# Side-chain swaps in a minibinder against the PLC-3 C2 domain

The target was the C2 domain of 1-phosphatidylinositol 4,5-bisphosphate phosphodiesterase gamma (PLC-3) from *Caenorhabditis elegans*.

Target sequence: PTNTEKFATAYPIRLNVQVIGGRHLSRKDKNKGICSPFVEIEIIGMPCDTKVFQTKTIASNGLNPIWNQTFTFEIQCPEVALIRFHVEDGDFVGPKTDPFIGQAVFPVDSIRCGFRSVPLKN

Starting binder: MSRGAGARVELPPLTPEQERERARRLRRFNRRLRRAHRAHQRGESQERIDRYIRKHKELIENNYDELLRFFFGEPQ

A model of the two together, with the target as the first chain:
């Protein structure tokens, strides 16, 4: 059999992600006070598509932080791309405090337009 | 369980012909990706998320030349 596949099949997309806000975010050590969260948005895929954006940090608000920031990804190979939402405490204090709050990851192909609530895992 | 951040995502639509061709060319990778994603959805620990990301990166690395040909044609 002959491999006759000579046509490039990339279907680039422009993905606009608005990070609106969070709810009930807390430090891993809840005794260390109220977190100051930011969200990192990362595309994991082909090297040409790998990119990271980060929201600003919201000072001392884990209950209902609001970022309302939009990031645009231009993805050449969306069929093999994941999008990762990674939340950390940007007002990190003390050398032994873990800033991790939560993360979630999805195939880019599985994302529908519109408002989505992203459950975070810790 | 913490509640997550809300986000709005917009994707451009593909034509039905584009969807069929994409599915055909990536069928073997699509099956692996869907299986890994379903396993991730069922296992909700941080360790399983990290494992899913690691396996995804390995899949791309191990098939990089084939994926380059699929998406961009012959190598330069």
């Amino acid at each position: 059999p002959t491999n006759t596949e000579k046509f490039a099949t990339a279907y680039p997309i422009r993905l606009n992600v608005q990070v609106i806000g969070g709810r009930h975010l807390s430090r891993k050590d809840k005794n260390k006070g109220i977190c100051s969260p930011f969200v990192e948005i990362e595309i994991i895929g082909m090297p040409c598509d790998t990119k990271v954006f980060q929201t600003k940090t919201i000072a001392s608000n884990g209950l209902n932080p609001i970022w309302n920031q939009t990031f645009t990804f231009e993805i050449q190979c969306p069929e093999v791309a994941l999008i990762r939402f990674h939340v950390e405490d940007g007002d990190f204090v003390g050398p032994k405090t873990d800033p991790f709050i939560g993360q979630a990851v999805f195939p880019v192909d599985s994302i529908r337009c519109g408002f989505r609530s992203v459950p975070l895992k810790n | 369980m913490s509640r997550g951040a809300g986000a709005r995502v917009e994707l451009p639509p593909l034509t039905p012909e584009q969807e069929r061709e994409r599915a055909r060319r990536l069928r073997r990778f699509n099956r692996r990706l869907r299986r890994a994603h379903r396993a991730h959805q069922r296992g909700e620990s941080q360790e399983r998320i990290d494992r899913y990301i690691r396996k995804h990166k390995e899949l791309i690395e191990n098939n990089y030349d084939e994926l380059l040909r699929f998406f961009f044609g012959e190598p330069q």

All structures and binding changes described here were computed, not measured.

## Round 1

A5E with E44R was predicted to leave binding about the same. Binder position 5, in the N-terminal loop, made no steady contact either way. Between the helices, Glu44 had formed a salt bridge with the target's Lys121, which the like-charged arginine only grazed. That bridge appeared dispensable, and the starting design stayed.

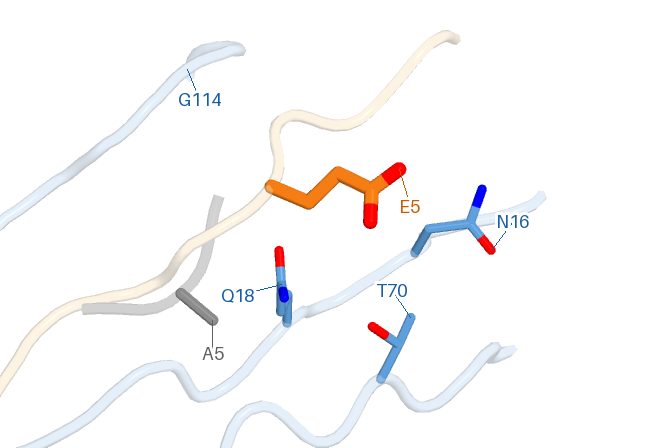
A5E near the target's Asn16, Gln18 and Gly114, with the old side chain gray, the new one orange and target residues blue. Only one of the repeated predictions is pictured each time, with dashes for its possible hydrogen bonds; the description keeps to bonds found in a majority of the models.

## Round 2

F71R was expected to come out behind the starting design. Late in helix 2, Phe71 had rested against the target's Ala10, Cys77, Glu79 and Val80. Arginine added hydrogen bonds and a salt bridge to Glu79 but lost Val80, suggesting that polar contacts could not replace an aromatic ring on this largely nonpolar patch.

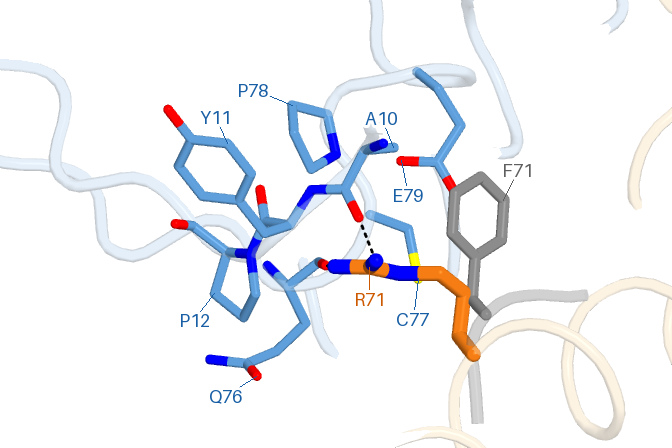
F71R with the target's Ala10, Tyr11, Gln76, Cys77 and Glu79.

## Round 3

With R48T, the binder was predicted to bind far more readily, and it became the best design so far. Neither residue at this helix 2 position steadily touched the target, so any effect was probably indirect. The pose shifted: binder Leu11 reached the target's Tyr11, and binder Gln18 and Glu21 reached its Phe7, while Ile49 lost the target's Gln103 and Lys121.

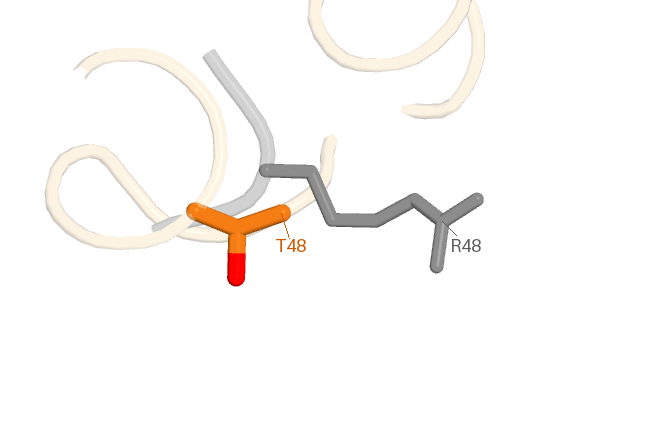
R48T, with no target residue close enough to be drawn.

## Round 4

H40L with F70W hurt predicted binding severely. In helix 1, His40 had touched the target's Ala104 and Lys121 and hydrogen-bonded to its Pro119 backbone; leucine, lacking a polar group, met only Val105. In helix 2, Phe70 had contacted the target's Ala8 and Thr9 backbone, whereas the bulkier tryptophan held nothing steadily. Either swap could have been responsible.

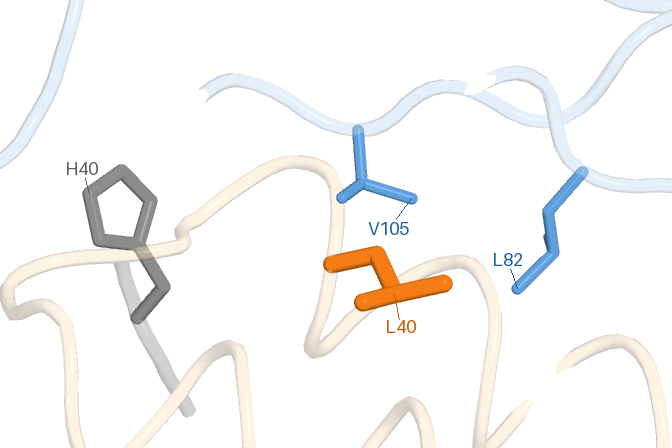
H40L with the target's Leu82 and Val105, the old binder laid onto the new pose.

## Round 5

Predicted affinity after Q46E and F70Y was greatly reduced. Early in helix 2, Glu46 kept glutamine's contact with the target's Phe100, but Tyr70, like tryptophan before it, lost the target's Ala8 and Thr9. This hinted that the site suited an unadorned phenyl ring, although the new charge at position 46 may also have mattered.

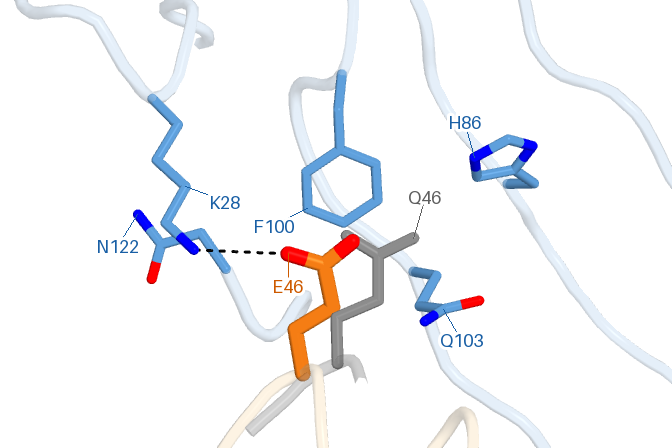
Q46E with the target's Lys28, His86, Phe100, Gln103 and Asn122.

## Round 6

The K57D and L68V variant was predicted to underperform the best design so far by a wide margin. In helix 2, Lys57 had lain against the target's Ile44, and Leu68 had brushed its Met46. The variant could not be placed reliably. Aspartate lacks lysine's long aliphatic stem and both replacements favor helices less, but these explanations remained conjecture.

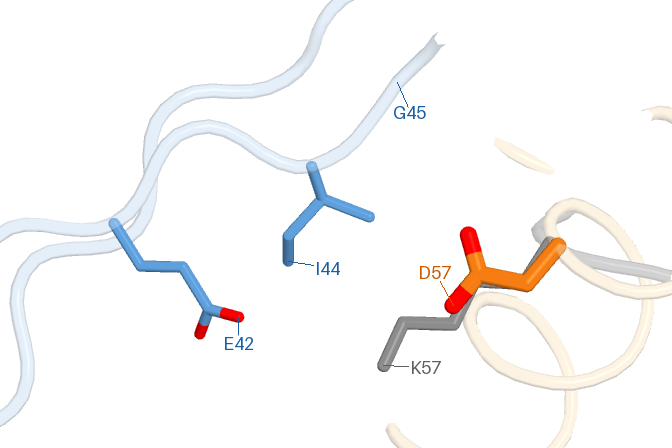
K57D with the target's Glu42, Ile44 and Gly45.

## Round 7

E21D with G43A was predicted to reduce binding sharply. In helix 1, Glu21 had leaned on the target's Phe7; the shorter aspartate instead hydrogen-bonded to its Tyr11. In the loop between the helices, Ala43 lost glycine's faint contact with the target's Lys121. The pose changed, and binder Leu11 and Leu14 left the target's Tyr11.

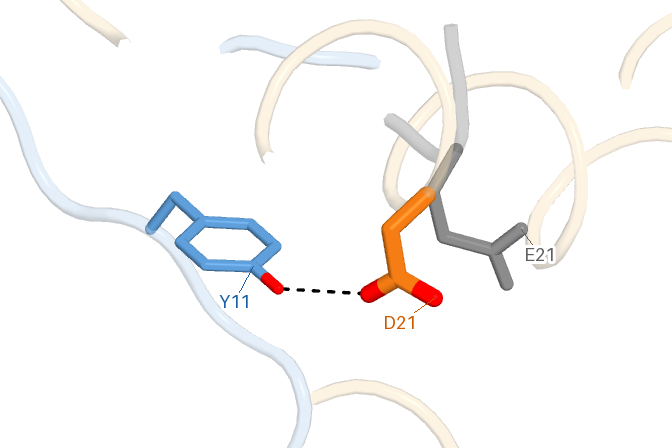
E21D with the target's Tyr11, the old binder laid onto the new pose.

## Round 8

Q46N with K57P was expected to finish far behind the best design so far. The original helix 2 residues had touched the target's Phe100 and Ile44, respectively, but the variant had no dependable placement. Proline in mid-helix interrupts backbone hydrogen bonding, making K57P a plausible, though unproven, cause.

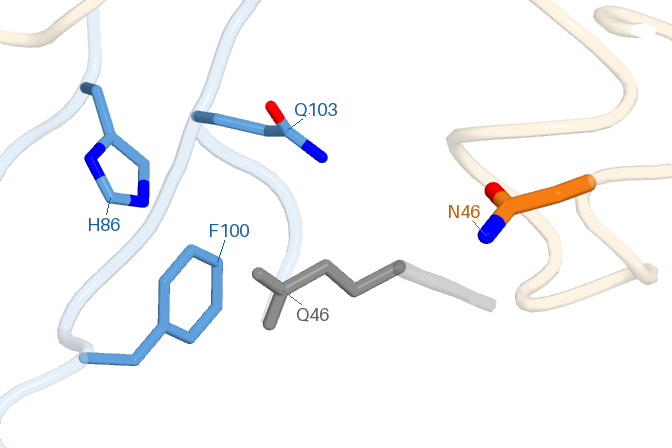
Q46N with the target's His86, Phe100 and Gln103, the variant laid onto the earlier design's pose.

## Round 9

With L26I, the binder was predicted to bind less readily. Leu26 in helix 1 had sat against the target's Glu79, while isoleucine only skimmed Glu79 and Val80. Binder Asp50 also lost its salt bridge to the target's Arg84. Since the two side chains are isomers, branching closer to the backbone probably spoiled the fit.

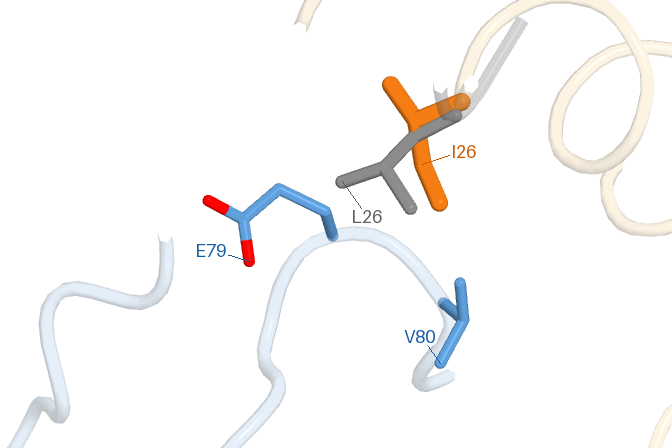
L26I with the target's Glu79 and Val80.

## Round 10

D50N hurt predicted binding. Asp50 in helix 2 had formed a salt bridge with the target's Arg84 and a hydrogen bond with its Gln103. Asparagine, similar in size but neutral, kept only the hydrogen bond. The charge therefore seemed important, although the binder also shifted away from the target's Phe7.

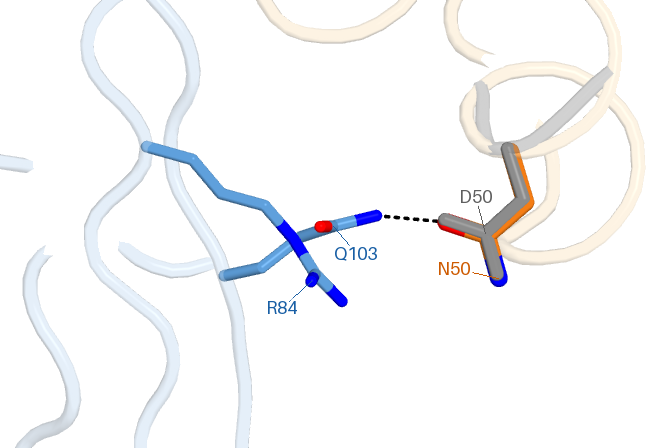
D50N with the target's Arg84 and Gln103.

## Round 11

Predicted affinity after E21D alone was reduced, though less than when G43A accompanied it. Binder Asp21 made no steady contact, and binder Arg22 and Phe70 lost hydrogen bonds to the backbone of the target's Phe7 and Thr9, respectively. With charge unchanged, glutamate's extra methylene was probably what allowed it to reach Phe7.

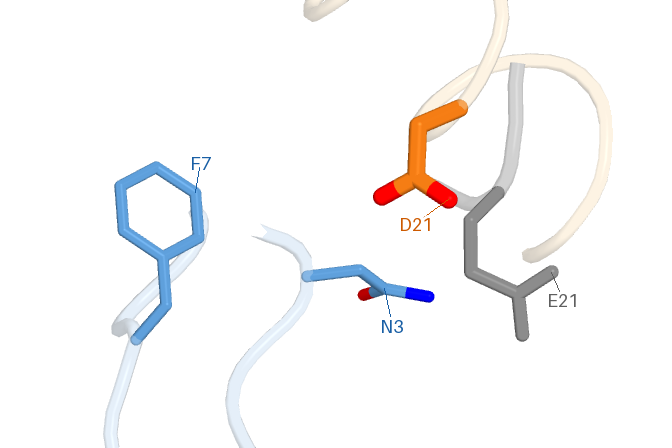
E21D with the target's Asn3 and Phe7.

## Round 12

The L11H and L33E variant was predicted to perform far below the best design so far. Leu33 in helix 1 had nestled among the target's Val80, Leu82 and Pro107; glutamate scarcely reached Leu82. Binder loop residue 11 moved from the target's Tyr11 to its Leu15, Ile111 and Cys113. A charge facing a hydrophobic patch was likely costly, but the swaps were not separated.

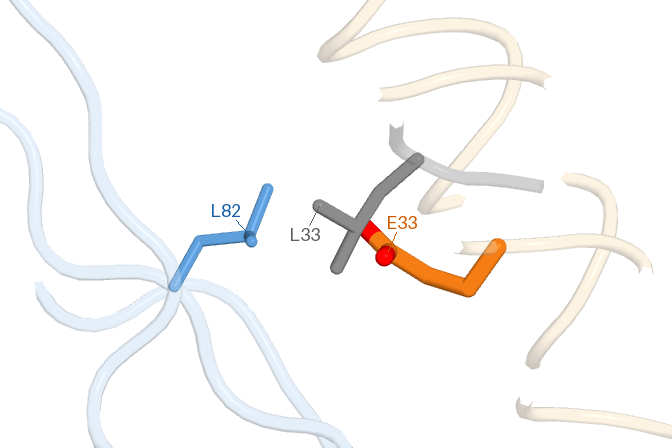
L33E with the target's Leu82, the old binder laid onto the new pose.

## Round 13

R8A with L14K, both in the N-terminal loop, was predicted to do little to binding and was not kept. Ala8 grazed the target's Arg14, where arginine had made no steady contact. Lys14 preserved leucine's contact with the target's Tyr11, presumably through its aliphatic stem, and added a salt bridge to Glu79 without evident net benefit.

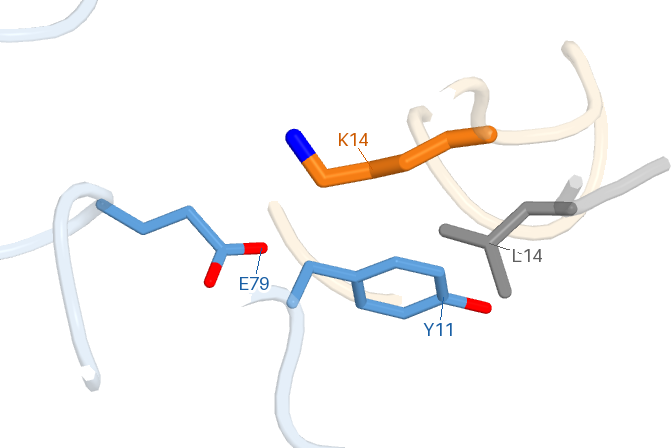
L14K with the target's Tyr11 and Glu79.

## Round 14

H37F was expected to come out level with the best design so far, which was retained. In helix 1, phenylalanine kept histidine's contacts with the target's Phe106 and Pro107 but could not hydrogen-bond to its Val105 backbone. Either ring seemed adequate, though a new salt bridge from binder Arg34 to the target's Asp109 may have compensated.

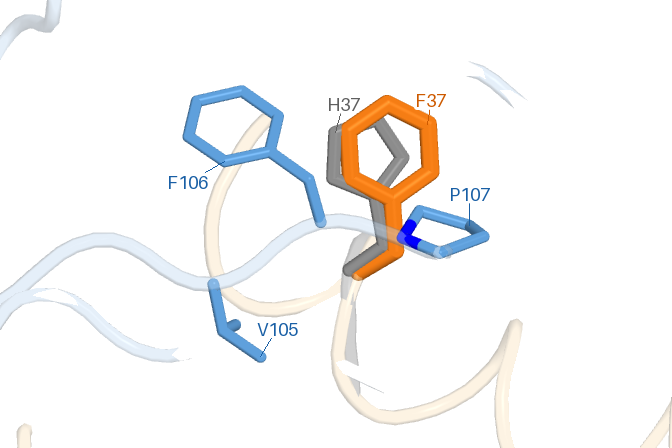
H37F with the target's Val105, Phe106 and Pro107.

## Round 15

With M1L and G4I, the binder was predicted to bind much less readily. Neither N-terminal position had steadily touched the target. Leu1 now brushed the target's Arg23 and His24, and Ile4 settled against its Val87, Val118 and Leu120. Meanwhile, the shifted binder lost contacts with the target's Phe7 and Tyr11, apparently a poor exchange.

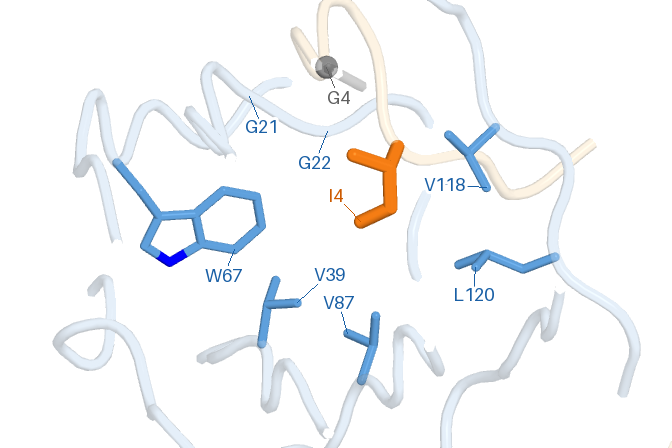
G4I with the target's Val87, Val118 and Leu120, the old binder laid onto the new pose.

## Round 16

A5G with L26N hurt predicted binding badly. Gly5 in the binder's tail formed a backbone hydrogen bond with the target's Val118, where alanine had been free. Asn26 kept leucine's contact with the target's Glu79 and hydrogen-bonded to its Asp109. Again the tail attached while contacts with the target's Phe7 and Tyr11 were lost, which may explain the decline.

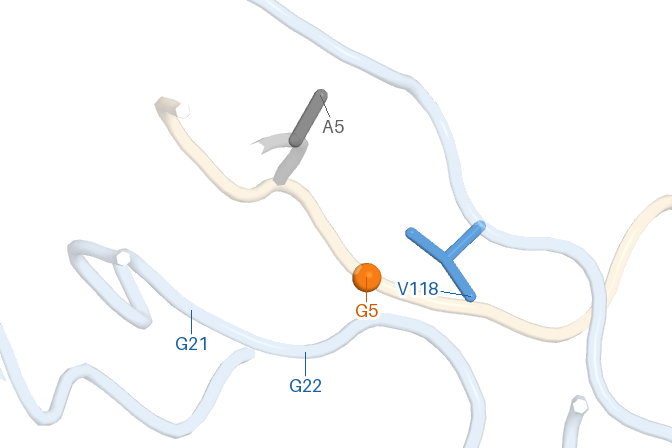
A5G with the target's Gly21, Gly22 and Val118, the old binder laid onto the new pose.

## Round 17

Predicted affinity after A5P and G6A was essentially unchanged, and neither swap was kept. Both tail positions had lacked steady contacts; Pro5 still did, and Ala6 only just reached the target's Asn16. Restricting backbone flexibility here appeared to matter little.

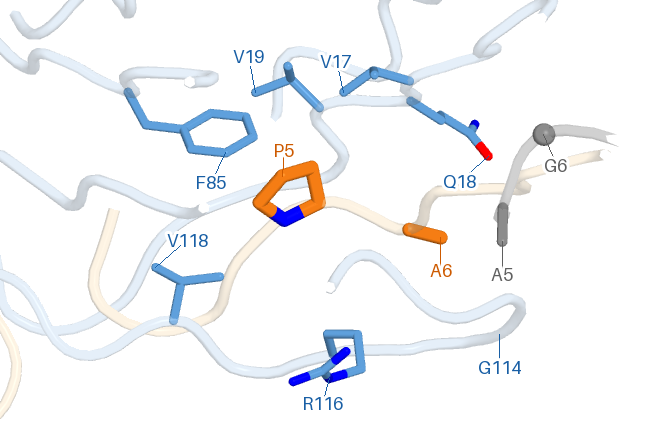
A5P and G6A near the target's Val17, Gln18, Arg116 and Val118, the old binder laid onto the new pose.

## Round 18

The R32P and Q46N variant was predicted to outperform the best design so far and replaced it. Asn46 kept glutamine's contact with the target's Phe100 and added hydrogen bonds to its Gln103 and the backbone of Lys121 and Asn122. Position 32 made no steady contact either way, but proline may have adjusted helix 1, where Asn30 gained the target's Glu79 and Val80. Neither swap could be credited alone, although asparagine's compatibility here cast more suspicion on K57P in round 8.

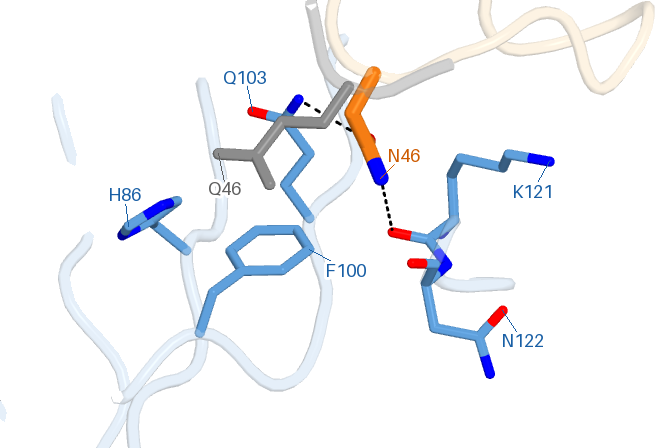
Q46N with the target's His86, Phe100, Gln103, Lys121 and Asn122.

## The final design and the target's preferences

The best design overall carried R32P, Q46N and R48T, and was predicted to bind far better than the starting design.

Final binder: MSRGAGARVELPPLTPEQERERARRLRRFNRPLRRAHRAHQRGESNETIDRYIRKHKELIENNYDELLRFFFGEPQ

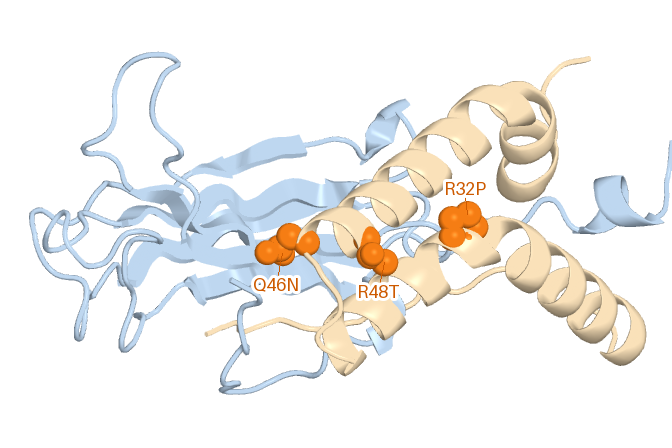
The final complex, with the target pale blue, the binder pale orange and side chains differing from the start as orange spheres.

The predictions favored a hydrophobic center: binder Leu33 against the target's Val80, Leu82 and Pro107, and Phe71 against its Ala10, Cys77 and Val80. Binder Ile53, Ile60, Tyr64 and Leu67 covered the target's Ile44 to Pro47, though they were never varied. Single swaps supported phenylalanine at binder position 71, leucine at 26, glutamate's reach at 21 and a negative charge at 50, facing the target's Arg84. Position 37 accepted histidine or phenylalanine, and threonine was preferred to arginine at 48, outside the interface. Paired swaps gave weaker support to Asn46 with Pro32, and to retaining Leu33, His40, Lys57 and Phe70.

The predictions disfavored charges on the hydrophobic patches, larger rings at binder position 70, aspartate or proline at 57, and tail contacts gained at the expense of the target's Phe7 and Tyr11, although most of this evidence came from paired swaps. Added salt bridges and hydrogen bonds did not by themselves ensure stronger predicted binding.